# Substitutions in a minibinder against collagen VII

The target is a fibronectin type-III domain of the human collagen alpha-1(VII) chain.

Target sequence: PSIELRVVDTSIDSVTLAWTPVSRASSYILSWRPLRGPGQEVPGSPQTLPGISSSQRVTGLEPGVSYIFSLTPVLDGVRGPEASVTQTPVCPRG

Starting binder: NNNFANMSLKARKAMLKFEGHQILKDMEDEVRELLGGDEEEAERIIAVLRRAWQRFADALEALED

Folding the sequences together gives this model.
Amino acid sequence: PSIELRVVDTSIDSVTLAWTPVSRASSYILSWRPLRGPGQEVPGSPQTLPGISSSQRVTGLEPGVSYIFSLTPVLDGVRGPEASVTQTPVCPRG
Amino acid sequence: NNNFANMSLKARKAMLKFEGHQILKDMEDEVRELLGGDEEEAERIIAVLRRAWQRFADALEALED
Repeated sequence: PSIELRVVDTSIDSVTLAWTPVSRASSYILSWRPLRGPGQEVPGSPQTLPGISSSQRVTGLEPGVSYIFSLTPVLDGVRGPEASVTQTPVCPRG
Repeated sequence: NNNFANMSLKARKAMLKFEGHQILKDMEDEVRELLGGDEEEAERIIAVLRRAWQRFADALEALED
């Protein structure tokens, strides 16, 4: 089964993600990019996380812009299935 | 698994390949435990297991829509 990737907190310029640890994962590749609409492509911002990771706070995000966050587990150089979630950094009561 | 049936072929291949590697690592650990101090024999058996897995992985990668 694929990774269960969830948003567990947001702020005006950050999003905190969590996931169920993947057995035997040596690392995870977390990336994110803004969703600005058709015809505008922005390179992702990949970050490699240790295999023991189960959450990550992503900061420096543009307020009010929707982002797609993608997480891929890795074992011995083999990439597993990618999971993704979309979120706009906002205050919870905004 | 419900989510498997909704995945693209590419995603299904990635999941099966990754799960196969997880299983292979579990088997390697078990062989090393069972054969304790006979490291040469354990590694020989592990090499056989790795080759068998690679044949399945190659076949899996060759599937087309």

All structures and binding effects described here came from computation rather than measurement.

## 1. Q22E and D26E

In the binder's second helix, Gln22 hydrogen-bonded to the backbone of target Ser23 and lay against Arg24, while Asp26 formed a salt bridge with that arginine. Together, Q22E and D26E were predicted to weaken binding, and the variant could not be placed reliably. Adding negative charge near an arginine was evidently not enough; the original hydrogen-bonding groups and their reach may have mattered.

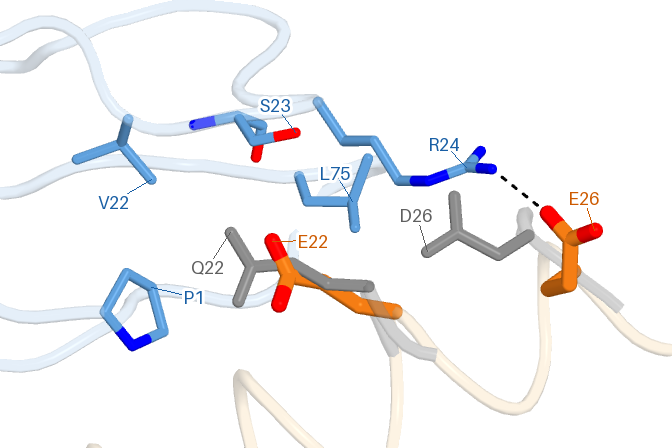
Q22E and D26E near target Ser23 and Arg24, with old side chains gray, new ones orange and target residues blue. Each close-up shows one of several predicted models, with close polar atoms joined by dashes; some don't hold up in repeat predictions, and the text doesn't count them.

## 2. N1K and D26E

N1K changed a terminal binder residue with no lasting target contact, and D26E again lengthened the partner of target Arg24. Computed binding went down, and the binding position was again uncertain. Suspicion fell on the shared D26E, although neither variant isolated it.

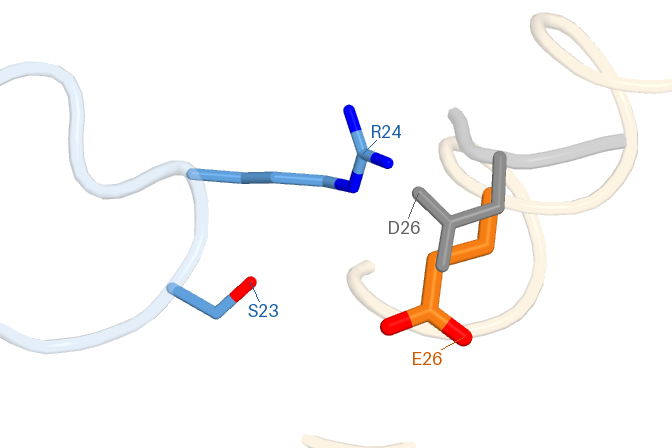
D26E beside target Ser23 and Arg24.

## 3. H21M and Q22I

H21M replaced a binder histidine resting against target Leu75 and Val78, and Q22I replaced the glutamine bonded to Ser23. The modelled interaction got stronger, making this the best design so far.

Met21 met target Leu75 and Asp76, while Ile22 only grazed Ser23, Arg24 and Leu75. Binder Phe18 and Trp53 gained contact with target Val78, and binder Arg50 formed a salt bridge with Asp76. A closer fit around this partly hydrophobic loop probably outweighed the lost hydrogen bond.

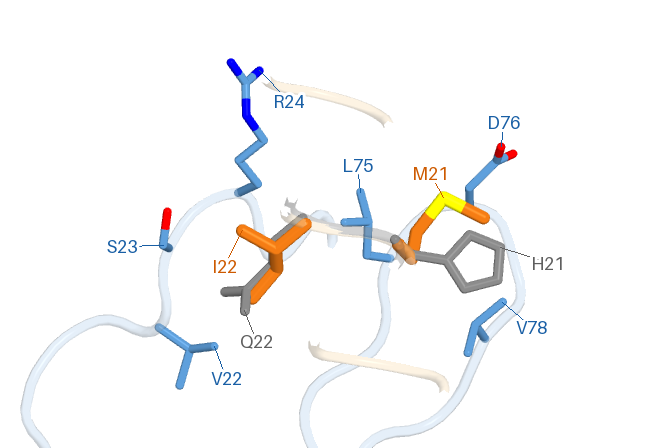
H21M and Q22I with target Ser23, Arg24, Leu75, Asp76 and Val78.

## 4. A11N and M15Y

Earlier in the second helix, Ala11 brushed target Pro81 and Met15 rested on it. With A11N and M15Y, the variant was a better predicted binder, and both substitutions were carried forward.

Asn11 lay against target Pro81 and hydrogen-bonded to the Glu82 backbone, while Tyr15 touched Pro1 and Pro81. Binder Ala14 settled against target Gly80, and Met21 exchanged Asp76 for Val78. An amide suits exposed backbone and aromatic rings suit prolines, so either substitution could have contributed.

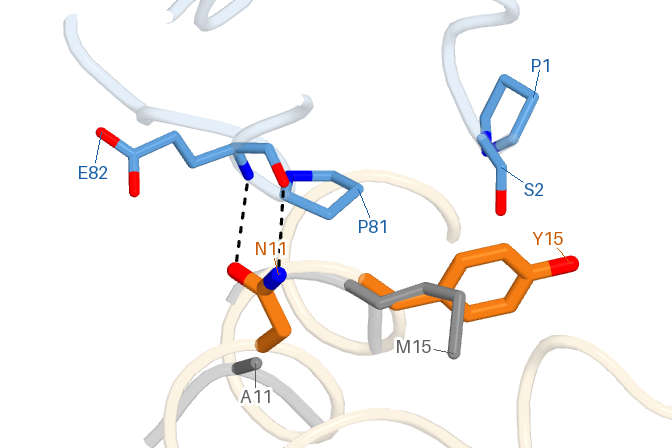
A11N and M15Y beside target Pro1, Pro81 and Glu82.

## 5. F18I, M21G and D26A

Binder Phe18 nestled among target Val22, Pro73, Val74, Leu75, Val78 and Gly80. Met21 covered Leu75 and Val78, and Asp26 paired with Arg24. The combination F18I, M21G and D26A was predicted to weaken binding greatly, leaving no dependable model of the complex. It removed hydrophobic bulk and a salt bridge at once, and glycine may also have destabilized the helix.

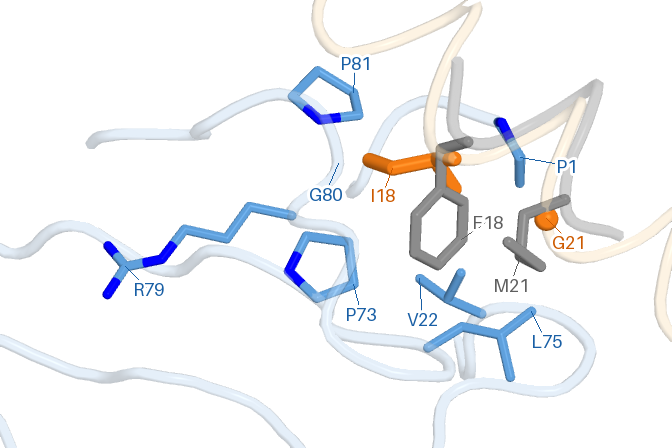
F18I and M21G overlaid on the earlier design's pose, near target Val22, Pro73, Leu75 and Gly80.

## 6. A14W and R50K

A14W enlarged the binder side chain facing target Gly80, while R50K altered the third helix's salt-bridge partner for Asp76. Computed binding fell sharply, and no convincing arrangement emerged. Tryptophan may have been too large for a spot so near the target backbone, though the lysine could also have contributed.

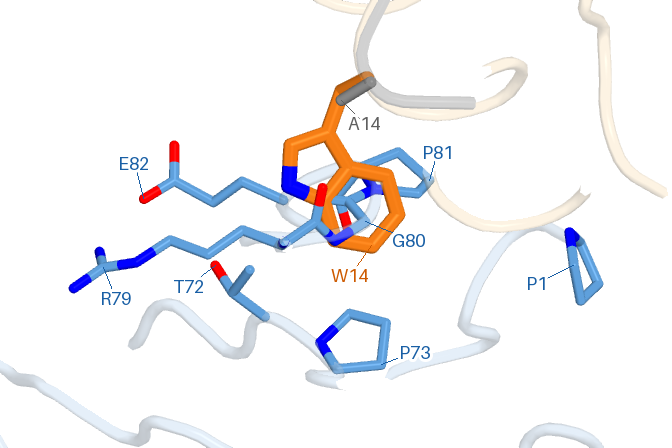
A14W superimposed on the earlier design's pose, near target Arg79, Gly80 and Pro81.

## 7. Y15M, M21R and E43Q

Binder Tyr15 touched target Pro1 and Pro81, Met21 touched Leu75 and Val78, and Glu43 had no consistent partner. Y15M, M21R and E43Q produced a much poorer predicted binder.

Met15 retained only Pro81, and Gln43 stayed out of contact. Arg21 kept the methionine's contacts and formed a salt bridge with target Asp76, but binder Arg50 lost its own, and Lys25 left target Leu75. The new arginine may simply have displaced an existing partner while putting charge beside hydrophobic residues.

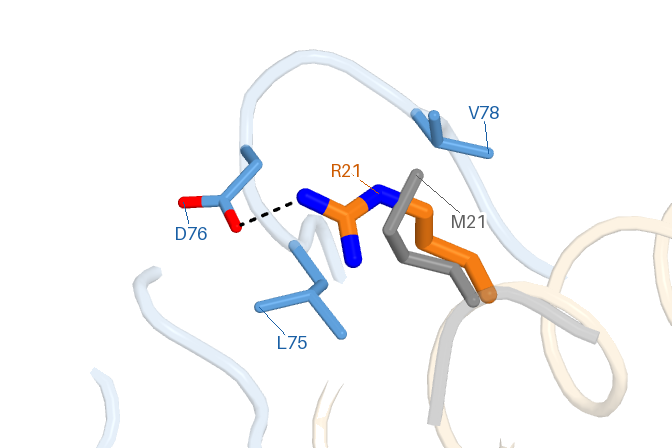
M21R with target Leu75, Asp76 and Val78.

## 8. N11Q and I22Q

N11Q lengthened the binder amide that engaged target Pro81 and Glu82. I22Q restored glutamine where the isoleucine now touched target Pro1. The modelled interaction got weaker.

Gln22 recovered its hydrogen bond to target Ser23, but Gln11 only skimmed Pro81 and Glu82, without the backbone bond. Asparagine's shorter reach probably suited that site better.

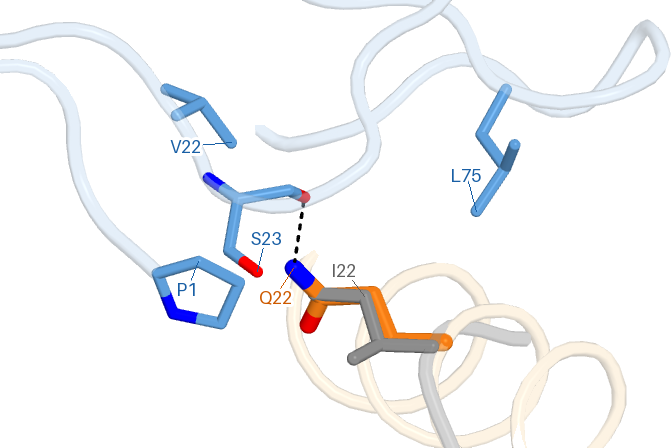
I22Q near target Pro1, Val22, Ser23 and Leu75.

## 9. Y15F, K17R and W53F

Binder Tyr15 lay against target Pro1 and Pro81, while Lys17 grazed Val78 and Trp53 rested on it. The conservative substitutions Y15F, K17R and W53F lowered computed binding.

Phe15 and Arg17 preserved the old contacts, but Phe53 no longer reached the target. Binder Phe18 gained target Arg79 and Pro81, while Arg50 lost its salt bridge with Asp76. Looser engagement by the third helix was a plausible cause.

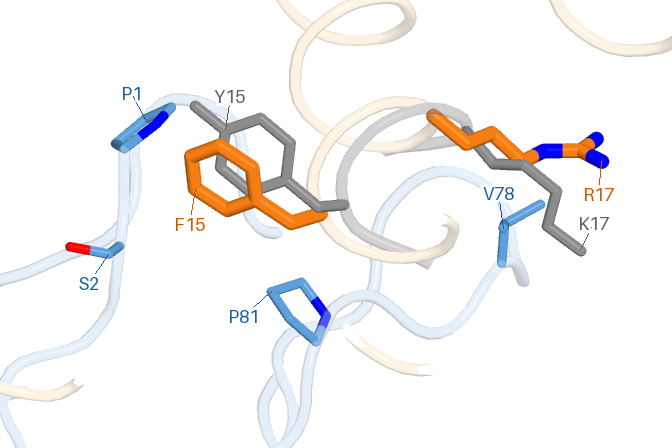
Y15F and K17R near target Pro1, Val78 and Pro81.

## 10. Y15V and F18N

Y15V replaced the binder ring beside target Pro1 and Pro81, and F18N replaced the ring in the hydrophobic patch around Val22 and Leu75. Predicted binding was far weaker, and the binder's placement became unreliable. As in variant 5, losing Phe18 was a likely factor, since a small polar amide could hardly cover the same surface.

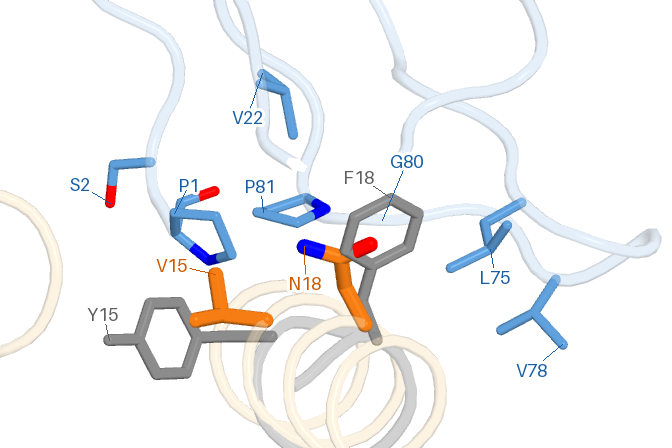
Y15V and F18N laid over the earlier design's pose, with target Pro1, Val22, Leu75 and Pro81.

## 11. N11H and M21Q

Binder Asn11 bonded to the backbone of target Glu82, and Met21 covered Leu75 and Val78. With N11H and M21Q, the modelled interaction became much weaker.

His11 touched target Pro81 but made no backbone bond. Gln21 kept the methionine's neighbours, although its polar amide presumably suited them less well. Binder Phe18 gained target Ala25, but Lys25 lost Leu75 and Trp53 lost Val78.

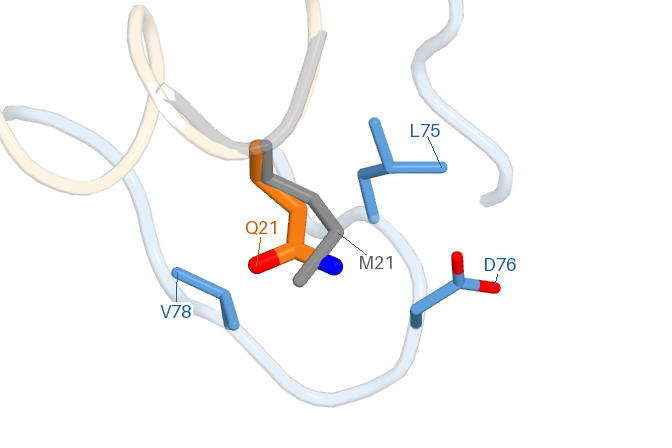
M21Q beside target Leu75, Asp76 and Val78.

## 12. A14V and D26S

A14V added bulk where the binder faced target Gly80, and D26S removed a charge paired with Arg24. The variant was a poorer predicted binder.

Val14 and Phe18 both gained contact with target Pro81, but binder Asn11 lost its hold on Pro81 and Glu82, perhaps crowded out by the valine. Ser26 offered target Arg24 a hydrogen bond in place of the salt bridge.

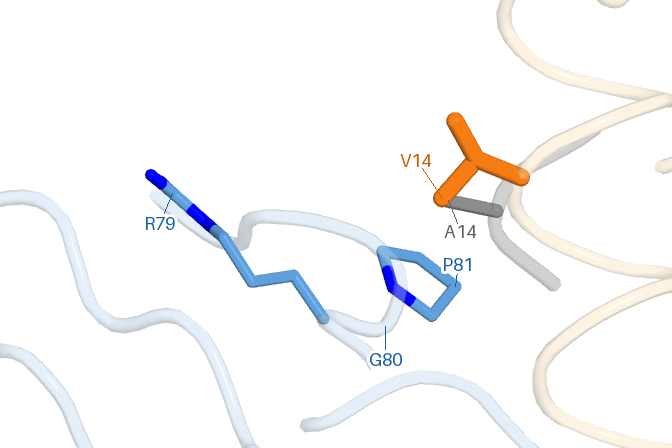
A14V against target Arg79, Gly80 and Pro81.

## 13. W53Y, Q54R and L60V

In the binder's third helix, Trp53 touched target Val78, whereas Gln54 and Leu60 made no persistent target contact. W53Y, Q54R and L60V were predicted to strengthen binding, and this variant became the best design so far.

Tyr53 merely brushed Val78, and Arg54 and Val60 remained out of contact. Binder Phe18 gained target Ala25, and Met21 regained Asp76. The helices may have settled differently, but the contacts did not clearly explain the gain.

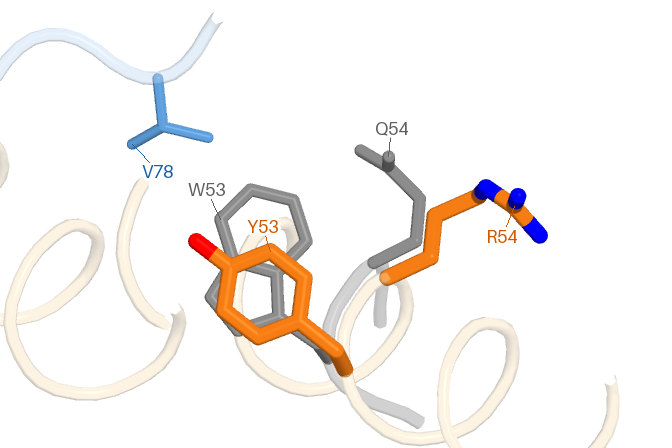
W53Y and Q54R with target Val78.

## 14. D26F and R50K

Binder Asp26 and Arg50 formed salt bridges with target Arg24 and Asp76, respectively. Computed binding went down with D26F and R50K.

Phe26 only grazed Arg24, Lys50 made no stable contact, and binder Lys25 slipped away from Arg24. Losing both bridges was the likely cost. Lysine kept the charge of arginine but apparently lacked the necessary reach or geometry.

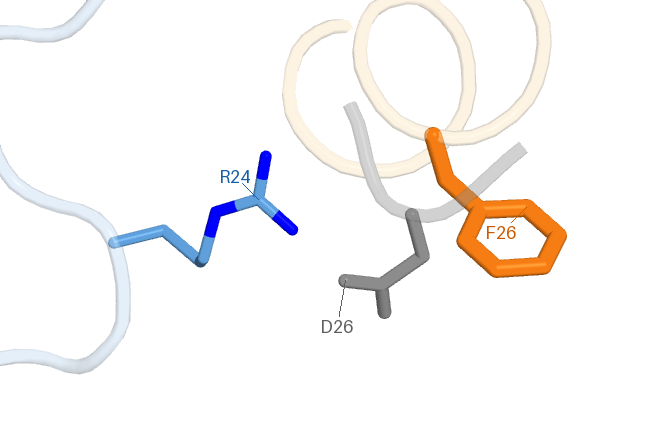
D26F beside target Arg24.

## 15. N11G and D26E

N11G removed the binder side chain engaging target Pro81 and Glu82, while D26E extended the one paired with Arg24. The pair was predicted to weaken binding.

Gly11 scarcely met Pro81 and lost the hydrogen bond, and Glu26 touched Arg24 without forming a salt bridge. Binder Phe18 also lost target Ala25, and Ile22 lost Arg24. Both original polar side chains seemed better shaped for their partners.

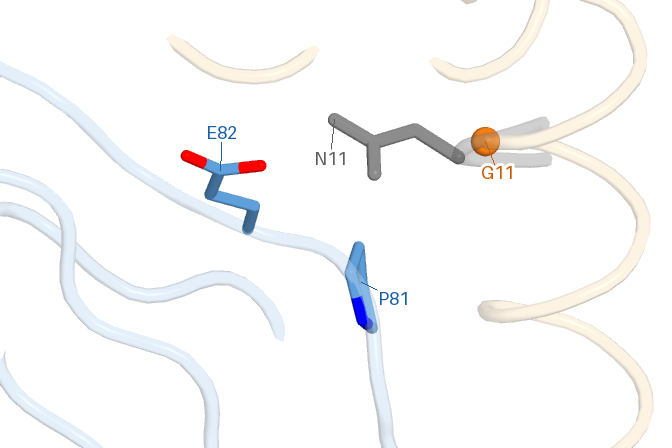
N11G near target Pro81 and Glu82.

## 16. Y15D and K17L

Binder Tyr15 contacted target Pro1 and Pro81, and Lys17 lightly touched Val78. Y15D and K17L left computed binding essentially unchanged, and the substitutions were not kept.

Asp15 retained Pro81 alone, Leu17 remained at the fringe of Val78, and binder Lys25 lost some contact with target Asp76. The ring at position 15 thus appeared dispensable, unless the leucine compensated for its loss.

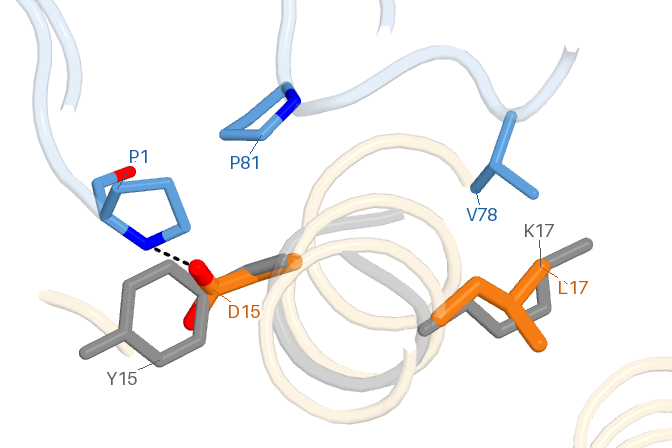
Y15D and K17L with target Pro1, Val78 and Pro81.

## 17. I22F and R50K

I22F enlarged a binder residue now lying against target Arg24, and R50K again replaced a salt-bridge partner of Asp76. The modelled interaction weakened markedly.

Phe22 spread across target Pro1, Val22, Ser23, Arg24 and Leu75. However, Lys50 had no partner, binder Lys25 lost target Arg24 and Leu75, and Phe18 exchanged target Ala25 for Pro81. The ring may have gained its contacts at its neighbours' expense, compounding the missing salt bridge.

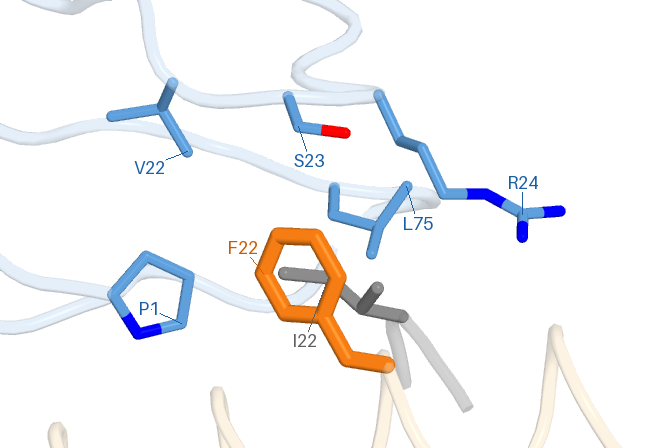
I22F among target Pro1, Val22, Ser23, Arg24 and Leu75.

## 18. F18Y, K25F and Y53R

Binder Phe18 occupied the hydrophobic patch, Lys25 lay along target Arg24 and Leu75 while pairing with Asp76, and Tyr53 brushed Val78. F18Y, K25F and Y53R gave a far poorer predicted binder.

Tyr18 hydrogen-bonded to the backbone of target Ser23 and Ala25 but lost Val78. Phe25 kept Arg24 and Leu75 without the salt bridge. Arg53 paired with target Asp76, while binder Arg50 and Met21 lost it. The new polar bonds apparently did not make up for the disrupted arrangement around Asp76.

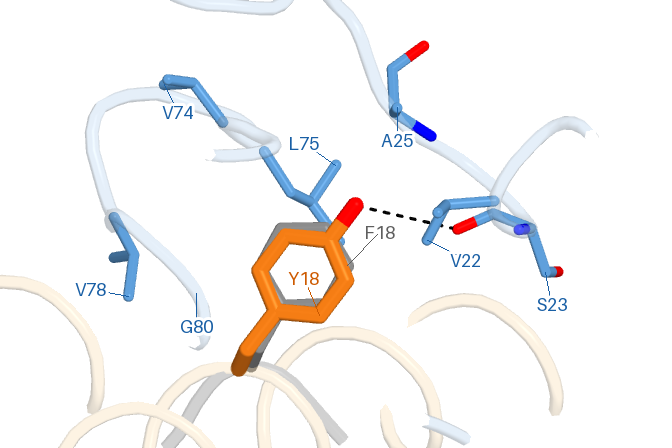
F18Y among target Val22, Ser23, Ala25, Leu75 and Val78.

## What the predictions favor

The best design overall was variant 13, a far better predicted binder than the start, with a confidently modelled interface. It carried A11N, M15Y, H21M, Q22I, W53Y, Q54R and L60V.

Final binder: NNNFANMSLKNRKAYLKFEGMIILKDMEDEVRELLGGDEEEAERIIAVLRRAYRRFADAVEALED

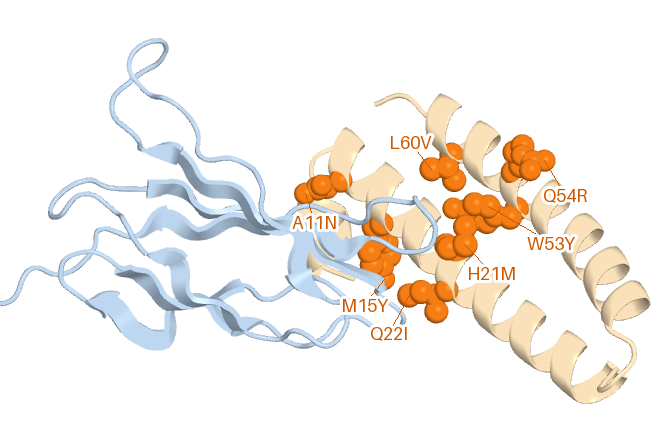
The final complex, with the target pale blue, the binder pale orange and side chains that differ from the start as orange spheres.

Because substitutions came in groups, preferences at single positions remained inferences. The predictions favored a hydrophobic centre on the second helix, with Phe18 in the patch around target Val22, Pro73 and Leu75, and Met21 over Leu75 and Val78. Beside target Gly80 to Glu82, they favored a small residue at binder position 14 and asparagine at 11 for the backbone hydrogen bond. Position 15 appeared more tolerant.

Around this centre, they favored complementary charges: binder Asp26 and Asp29 for target Arg24, and binder Lys25 and Arg50 for target Asp76. Asp29 kept its salt bridge in the final design but was never varied.

The predictions argued against losing Phe18, placing polar residues at 21, adding bulk at 14 or 22, and adding arginines that compete with Arg50. Even N11Q, D26E and R50K appeared only in poorer predicted binders, suggesting that this target needs the right side-chain length and shape as well as the right polarity or charge.